Substitutions in a nanobody against the toxin RelE

Our target is the addiction module toxin RelE: MAYKINYKKSVTKDLNKIDKKQCKRLLNKIEKELSLFPEKGKELVGNFKGLFSYRSGDYRVIYSILADNNILILRVVHRKEVYK

The starting nanobody, numbered sequentially along its chain, is: QLQLVESGGGLVQAGGSLRLSCTASGFALTMGWFRQGPGKEREFVASISIGTGSTNYADSVKGRFTISRDNAKNTLYLQMNSLKSEDTAVYYCAAALYYRYGERLPGSEVAYWGKGTRVTVSS

A model of the two together, with the target as the first chain:
Amino acid sequence: MAYKINYKKSVTKDLNKIDKKQCKRLLNKIEKELSLFPEKGKELVGNFKGLFSYRSGDYRVIYSILADNNILILRVVHRKEVYK
Amino acid sequence: QLQLVESGGGLVQAGGSLRLSCTASGFALTMGWFRQGPGKEREFVASISIGTGSTNYADSVKGRFTISRDNAKNTLYLQMNSLKSEDTAVYYCAAALYYRYGERLPGSEVAYWGKGTRVTVSS
């Protein structure tokens, strides 16, 4: 069964900064890939251990995998700005 | 803060058509339409995911109503054809911050509601 994708409210601000065509493409990838294969992302290390990063084009999606087949999207950032 | 503004409601004869619009002030991740008829509870009509464009319809409207979205204008539409008197209702635009494959938008998961637009279908 596919995972329920939940977005932290602050992510709407992240998405509003993205070109609408690229944003639709990004959301399409999240719905098709992360909802079915949440382990496809790379688990982060250090201070962000336990979180995952999924790359789609110029953007990274930062998320956590939660109980009961839930995913919480925490951030969507430009790949050049993903650090620490 | 997401604002939803519906338009396009009105009086129409049975068998006629109307197109409802809902303009959103920001991104919603799943959007849909609900309706509340006289003396009835609010019920699901249709929903669409913003990513894939996957749609779901209530059985009572399948084949007659079409939900769609113009991403450039951030506008949701409901094309209503072959209208019946039982379609008379206040129609509400709805938006949520979630998605699950293959499922309609549950009313309990709606984060933002519009104020509604009234549709009256006369015999």

Every structure and binding effect here is a computed prediction, and none has been measured.

We begin with Y98T in the binder, where Tyr98 rests against Lys4 on a strand of the target. Honestly, the mutant looks like a large improvement in predicted binding, and it becomes our reference. Thr98 lies against the target's Asn6, and the binder picks up contacts with Asn28 and Leu36 of RelE. A compact, beta-branched residue may help this stretch of the binder lie extended beside the target strand.

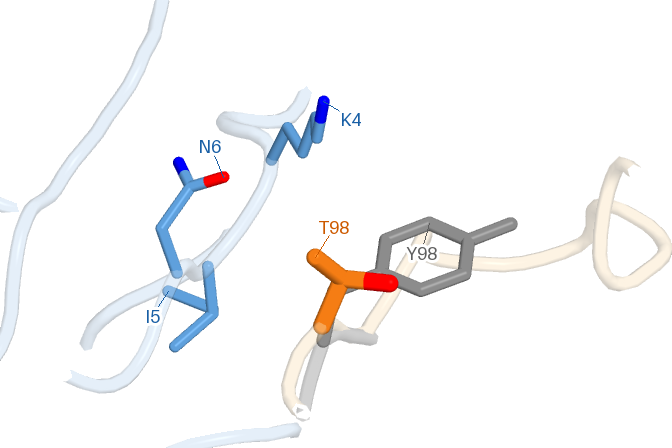
Y98T, with the old side chain in gray, the new one in orange, and target residues Lys4, Ile5 and Asn6 in blue. Dashes in these pictures mark polar contacts in a single prediction; only those that persist from model to model count as bonds in the text.

The binder is next altered by Y101M, at a tyrosine that touches the target's Ala2 and Leu36. Its predicted grip tightens, so we carry Met101 forward along with Thr98. Methionine meets the same nonpolar partners, and its flexible chain probably fits them more comfortably than a rigid ring does.

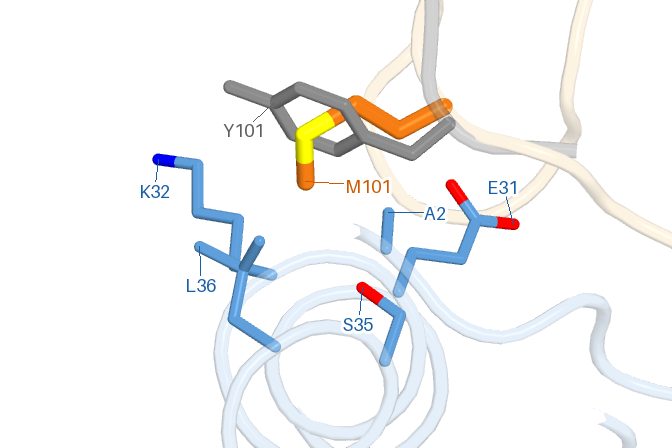
Y101M among target residues Ala2, Glu31, Lys32, Ser35 and Leu36.

Now take S49I, which replaces a serine hydrogen-bonded to Glu31 on a target helix. Predicted binding deteriorates sharply against the reference, and we keep the serine. Ile49 still touches the glutamate, but it presumably leaves a charged group against hydrocarbon where there had been a hydroxyl partner.

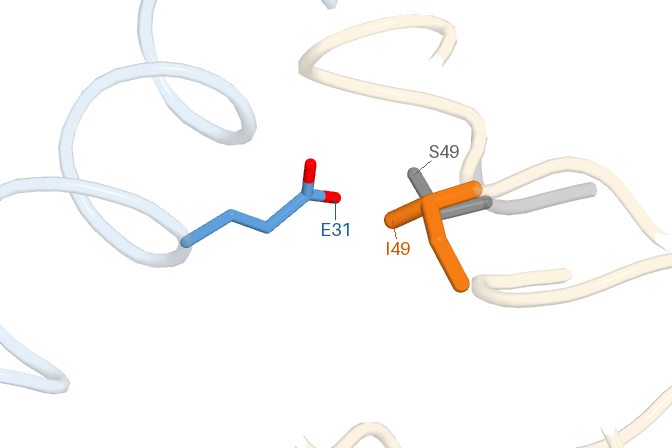
S49I beside the target's Glu31.

With T98R, we replace the threonine that sits against the target's Lys4 and Asn6 in the reference. This looks like a big step backward in the prediction. No reliable bound arrangement emerges, so there are no new contacts to read. A long, positive side chain may be a poor neighbor for that lysine.

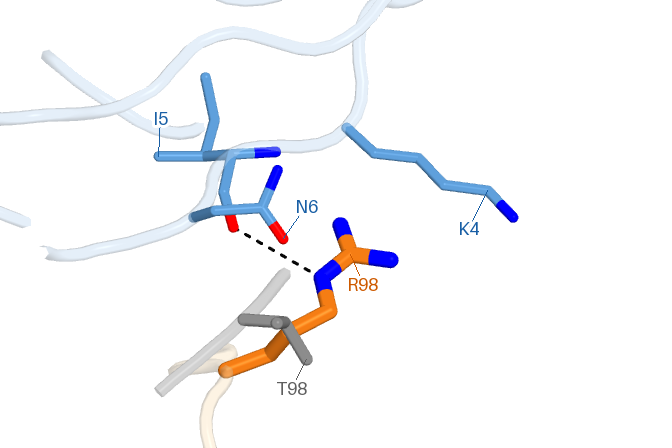
T98R with target residues Lys4, Ile5 and Asn6.

One position along, the binder is altered by Y99N. Tyr99 pairs its backbone with that of the target's Ile5 and leans on both Ile5 and Glu31. The modelled grip loosens greatly. The nanobody can no longer be placed with confidence, perhaps because a small polar residue cannot fill the space between the target's strand and helix.

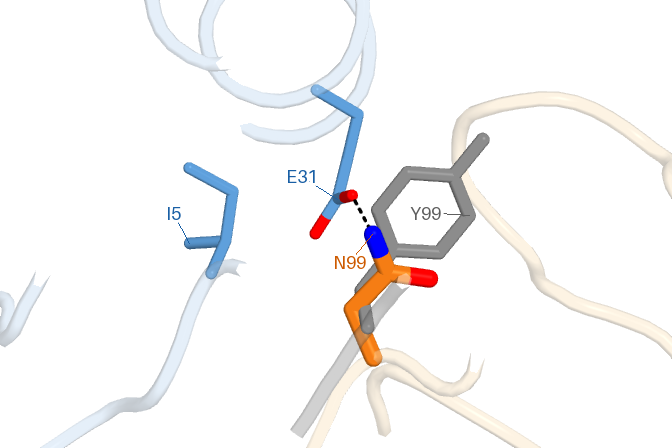
Y99N with target residues Ile5 and Glu31.

S49N puts an amide in place of the hydroxyl that bonds to the target's Glu31: computed binding falls far below the reference. Asn49 hardly reaches the glutamate, and the binder also loses hydrogen bonds from Gly51 to the target's Lys24 and Glu31, and from Thr52 to Glu31. Being polar is apparently not enough, and the amide may unsettle the neighboring loop.

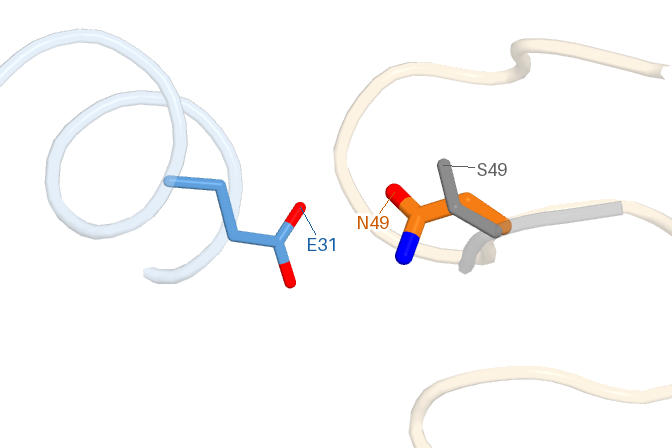
S49N next to the target's Glu31.

S49K trades that same serine, with its bond to the target's Glu31, for a lysine. Honestly, the prediction looks like a wash, and the reference stands. Lys49 only grazes the glutamate, while other contacts shift, with the binder's Gly51 gaining a backbone hydrogen bond to the target's Asn28. Attraction between opposite charges might offset the missing serine bond, although no salt bridge appears.

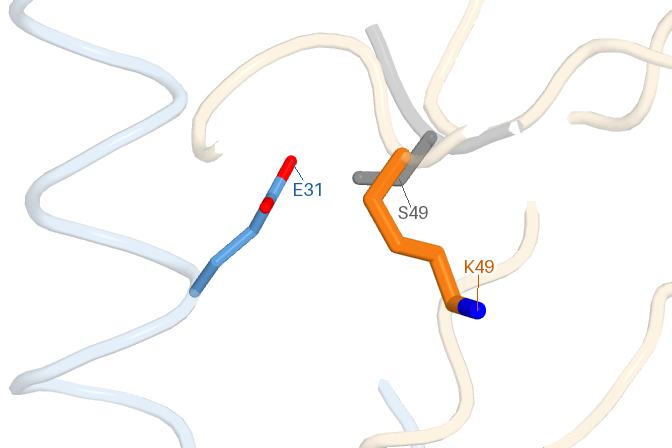
S49K with the target's Glu31.

The binder is now altered by E109Q, at a glutamate that forms a salt bridge with the target's Lys4. Its predicted hold weakens. Gln109 still makes a hydrogen bond to the lysine, and the two side chains have nearly the same shape, so the negative charge itself probably matters.

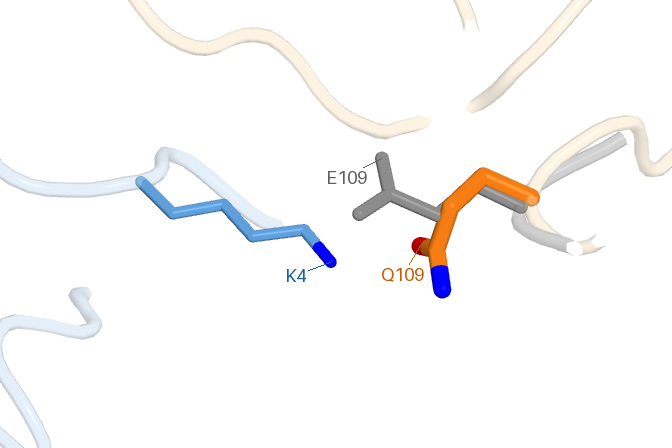
E109Q with the target's Lys4.

G51D adds an acidic side chain to a glycine whose backbone hydrogen-bonds to the target's Lys24 and Glu31. Predicted binding deteriorates severely. There is no trustworthy complex to inspect, but we can infer that this close approach to the helix leaves little room, especially for a negative charge near that glutamate.

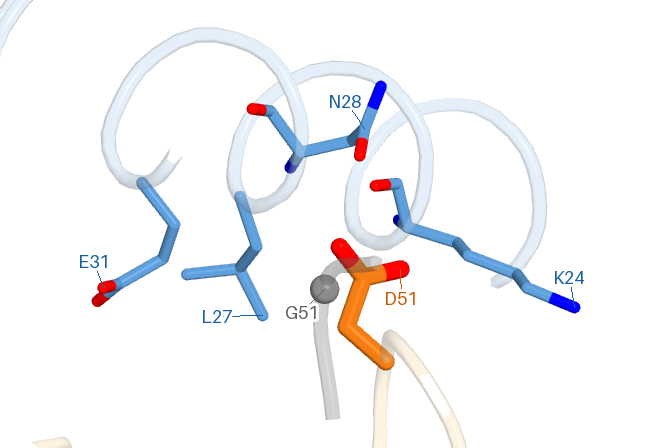
G51D with target residues Lys24, Leu27, Asn28 and Glu31.

Consider L29I, where the binder's leucine nestles against the target's Tyr7 and Leu27. This design looks like an improvement in predicted binding, and Ile29 joins Thr98 and Met101 in the reference. Isoleucine keeps the same partners, while the binder's Asn71 gains a hydrogen bond to the backbone of the target's Lys20 and a contact with Lys24. Moving the branch point may let the nanobody settle better against the helix.

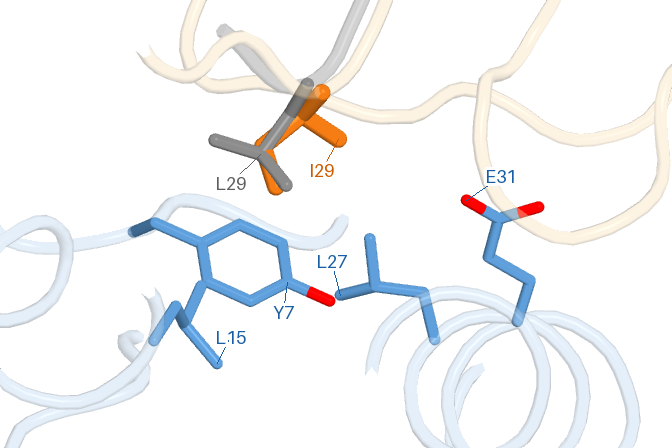
L29I among target residues Tyr7, Leu15, Leu27 and Glu31.

The binder is altered by S49L, again at the serine bonded to the target's Glu31. Its computed grip loosens. Leu49 makes scant contact with the glutamate, and the binder's Thr52 comes away from the target's Asn28. Like isoleucine, leucine offers neither a hydrogen bond nor a favorable charge, which likely explains the cost.

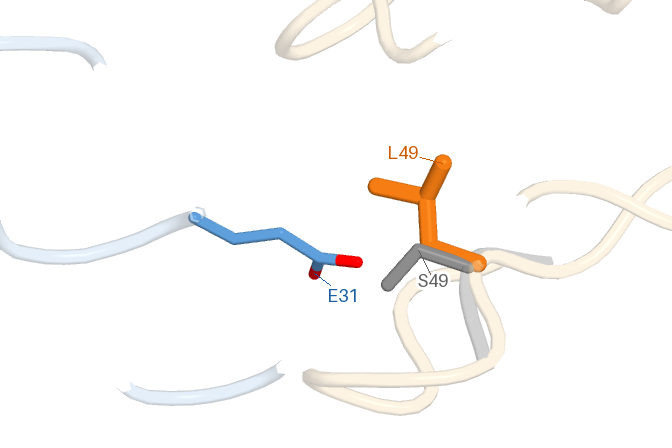
S49L beside the target's Glu31.

G51A adds just a methyl group where the binder's backbone bonds to the target's Lys24 and Glu31: expected binding drops below the reference. Ala51 touches the target's Leu27, but the binder's Ile50 loses its own contact there, along with its backbone bond to Lys24. The backbone bond from the binder's Thr52 to the target's Glu31 goes too. Even a small side chain seems to displace this loop.

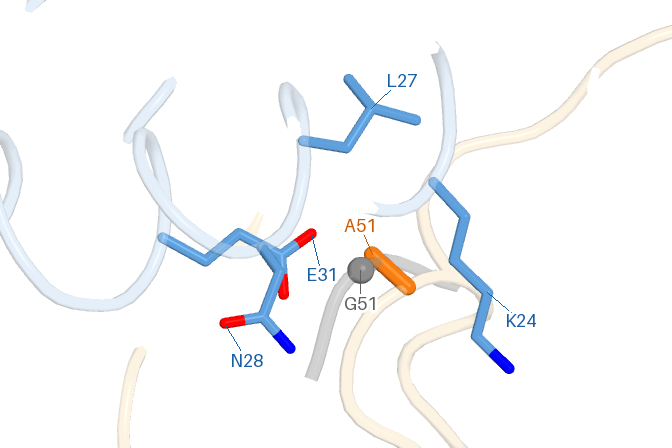
G51A with target residues Lys24, Leu27, Asn28 and Glu31.

L97D replaces a leucine that pairs backbone to backbone with the target's Tyr7 and lies against its Lys9 and Thr12. Frankly, the mutant looks like a step backward in the model. Asp97 keeps the backbone bond and the threonine contact, but loses the lysine despite its opposite charge. Leucine probably serves by covering the hydrocarbon part of that lysine, which a short carboxylate does poorly.

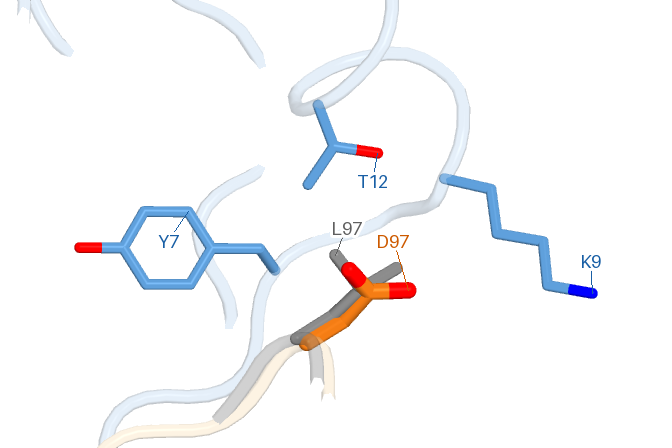
L97D with target residues Tyr7, Lys9 and Thr12.

Next the binder is altered by Y99L, at the tyrosine spanning the target's Ile5 and Glu31. Its predicted grip slackens. Leu99 retains both partners and the backbone bond, although the binder's Gly51 loses its bond to the glutamate. Taken with the asparagine design, this suggests that a hydrophobic side chain does part of the job and the broad aromatic one does it better.

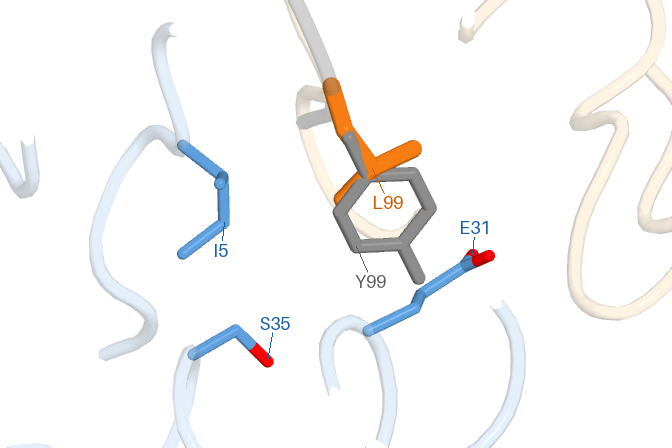
Y99L with target residues Ile5, Glu31 and Ser35.

M101R brings a charge to the position touching the target's Ala2 and Leu36. Predicted binding holds steady, and methionine stays in the reference. Arg101 reaches the same residues, plausibly through its hydrocarbon stem, which fits the idea that a long, flexible chain suits this spot.

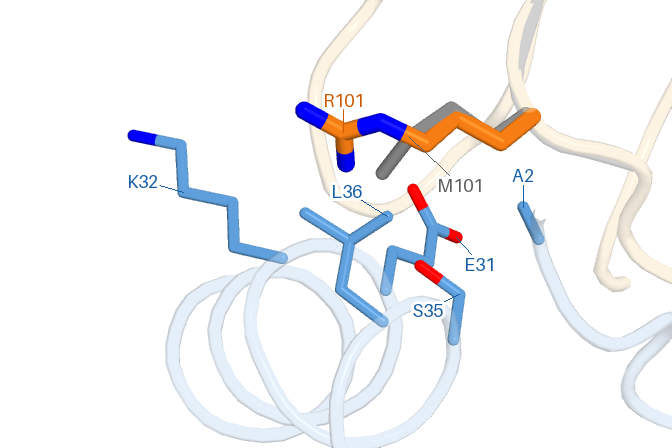
M101R among target residues Ala2, Glu31, Lys32, Ser35 and Leu36.

F27K replaces a ring that sits against the target's Leu15, Cys23 and Leu27. Honestly, this looks like a wash for predicted affinity, so we keep Phe27. The lysine still touches the target's Leu15 and Cys23, adds Lys20, and hydrogen-bonds to the backbone of Leu15 and Ile18, while its own backbone bonds to Asn16. These polar contacts may repay the loss of the ring.

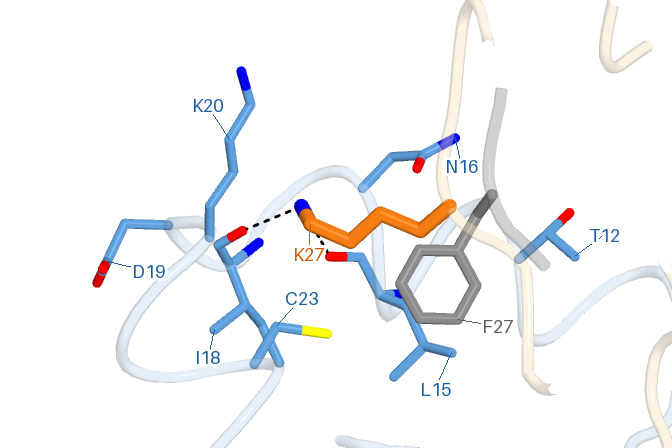
F27K with target residues including Leu15, Asn16, Ile18, Lys20 and Cys23.

The binder is altered by T52S, at a threonine that hydrogen-bonds to the target's Glu31 and rests on Asn28, Glu31 and Lys32. Its modelled grip stays about as it was, and the reference is unchanged. Ser52 gives up the packing but preserves the side-chain and backbone hydrogen bonds, so those bonds appear to matter more than the methyl group.

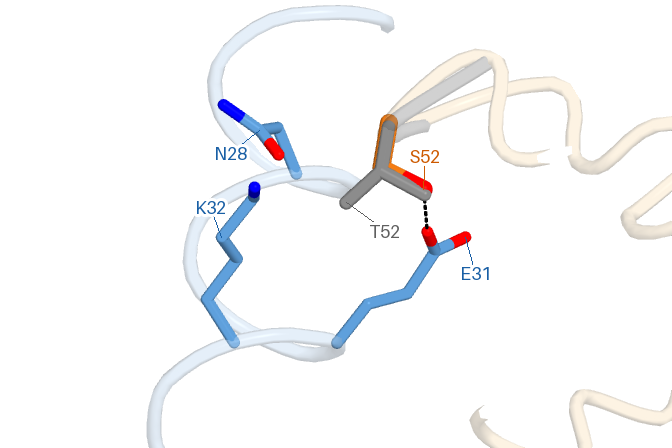
T52S with target residues Asn28, Glu31 and Lys32.

R100G removes an arginine that lies against the target's Lys4, positive charge beside positive charge. Computed binding remains level with the reference, which keeps Arg100. Glycine scarcely meets the lysine, and the binder's Glu103 now forms a salt bridge with it. Better electrostatics may be balanced by lost packing and a more flexible backbone.

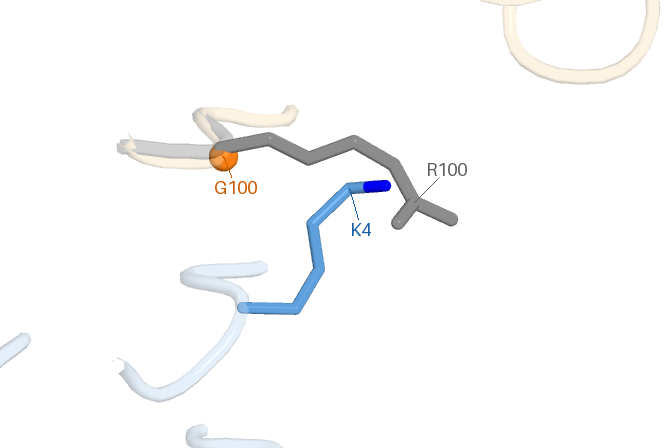
R100G with the target's Lys4.

S49R puts arginine in place of the serine bonded to the target's Glu31. In the prediction this looks like a draw, and Ser49 stays. Arg49 only brushes the glutamate, while the binder's Phe27 gains a backbone bond to the target's Asn16. As with lysine, a flexible, positive chain may compensate in a way the neutral replacements cannot, though the contacts alone do not establish that.

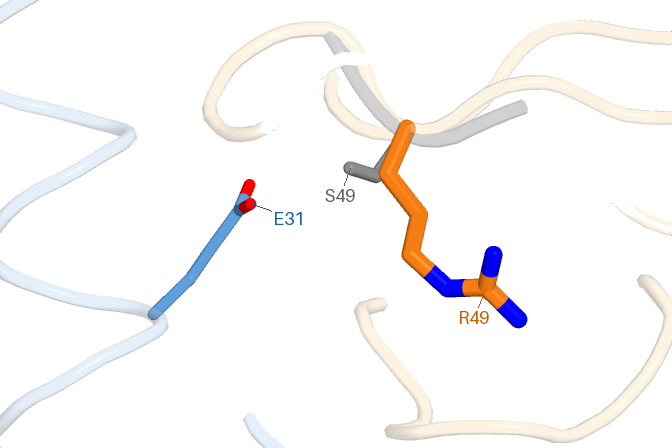
S49R beside the target's Glu31.

The best design overall carries L29I/Y98T/Y101M. It is predicted to bind far better than the starting nanobody, and its interface is modelled with confidence.

Its sequence is: QLQLVESGGGLVQAGGSLRLSCTASGFAITMGWFRQGPGKEREFVASISIGTGSTNYADSVKGRFTISRDNAKNTLYLQMNSLKSEDTAVYYCAAALTYRMGERLPGSEVAYWGKGTRVTVSS

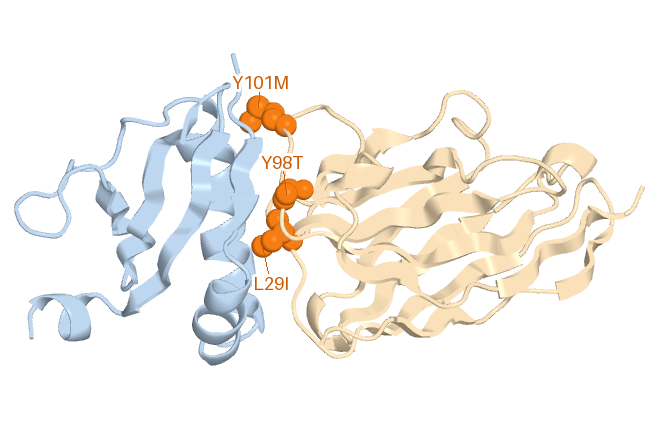
The whole final complex, with the target in pale blue, the binder in pale orange, and the L29I/Y98T/Y101M side chains as orange spheres.

So what does RelE want from a binder? Along the target strand from Lys4 to Tyr7, the predictions favor backbone pairing through binder positions 97 and 99, with hydrophobic Leu97, compact Thr98 and aromatic Tyr99. They also favor a long, flexible side chain at binder position 101 and a negative charge at 109, facing the target's Lys4.

Along the helix, they favor the binder's Ile29 against the target's Tyr7 and Leu27, and a loop that hydrogen-bonds closely to the target's Glu31. That loop does well with serine at 49, glycine at 51 and a small hydroxyl residue at 52. Lysine or arginine at 49, lysine at 27 and glycine at 100 are tolerated without a predicted gain.

The predictions argue against adding a side chain at binder position 51, putting a larger neutral residue at 49 or a bulky one at 98, shrinking Tyr99, placing aspartate at 97, or neutralizing Glu109.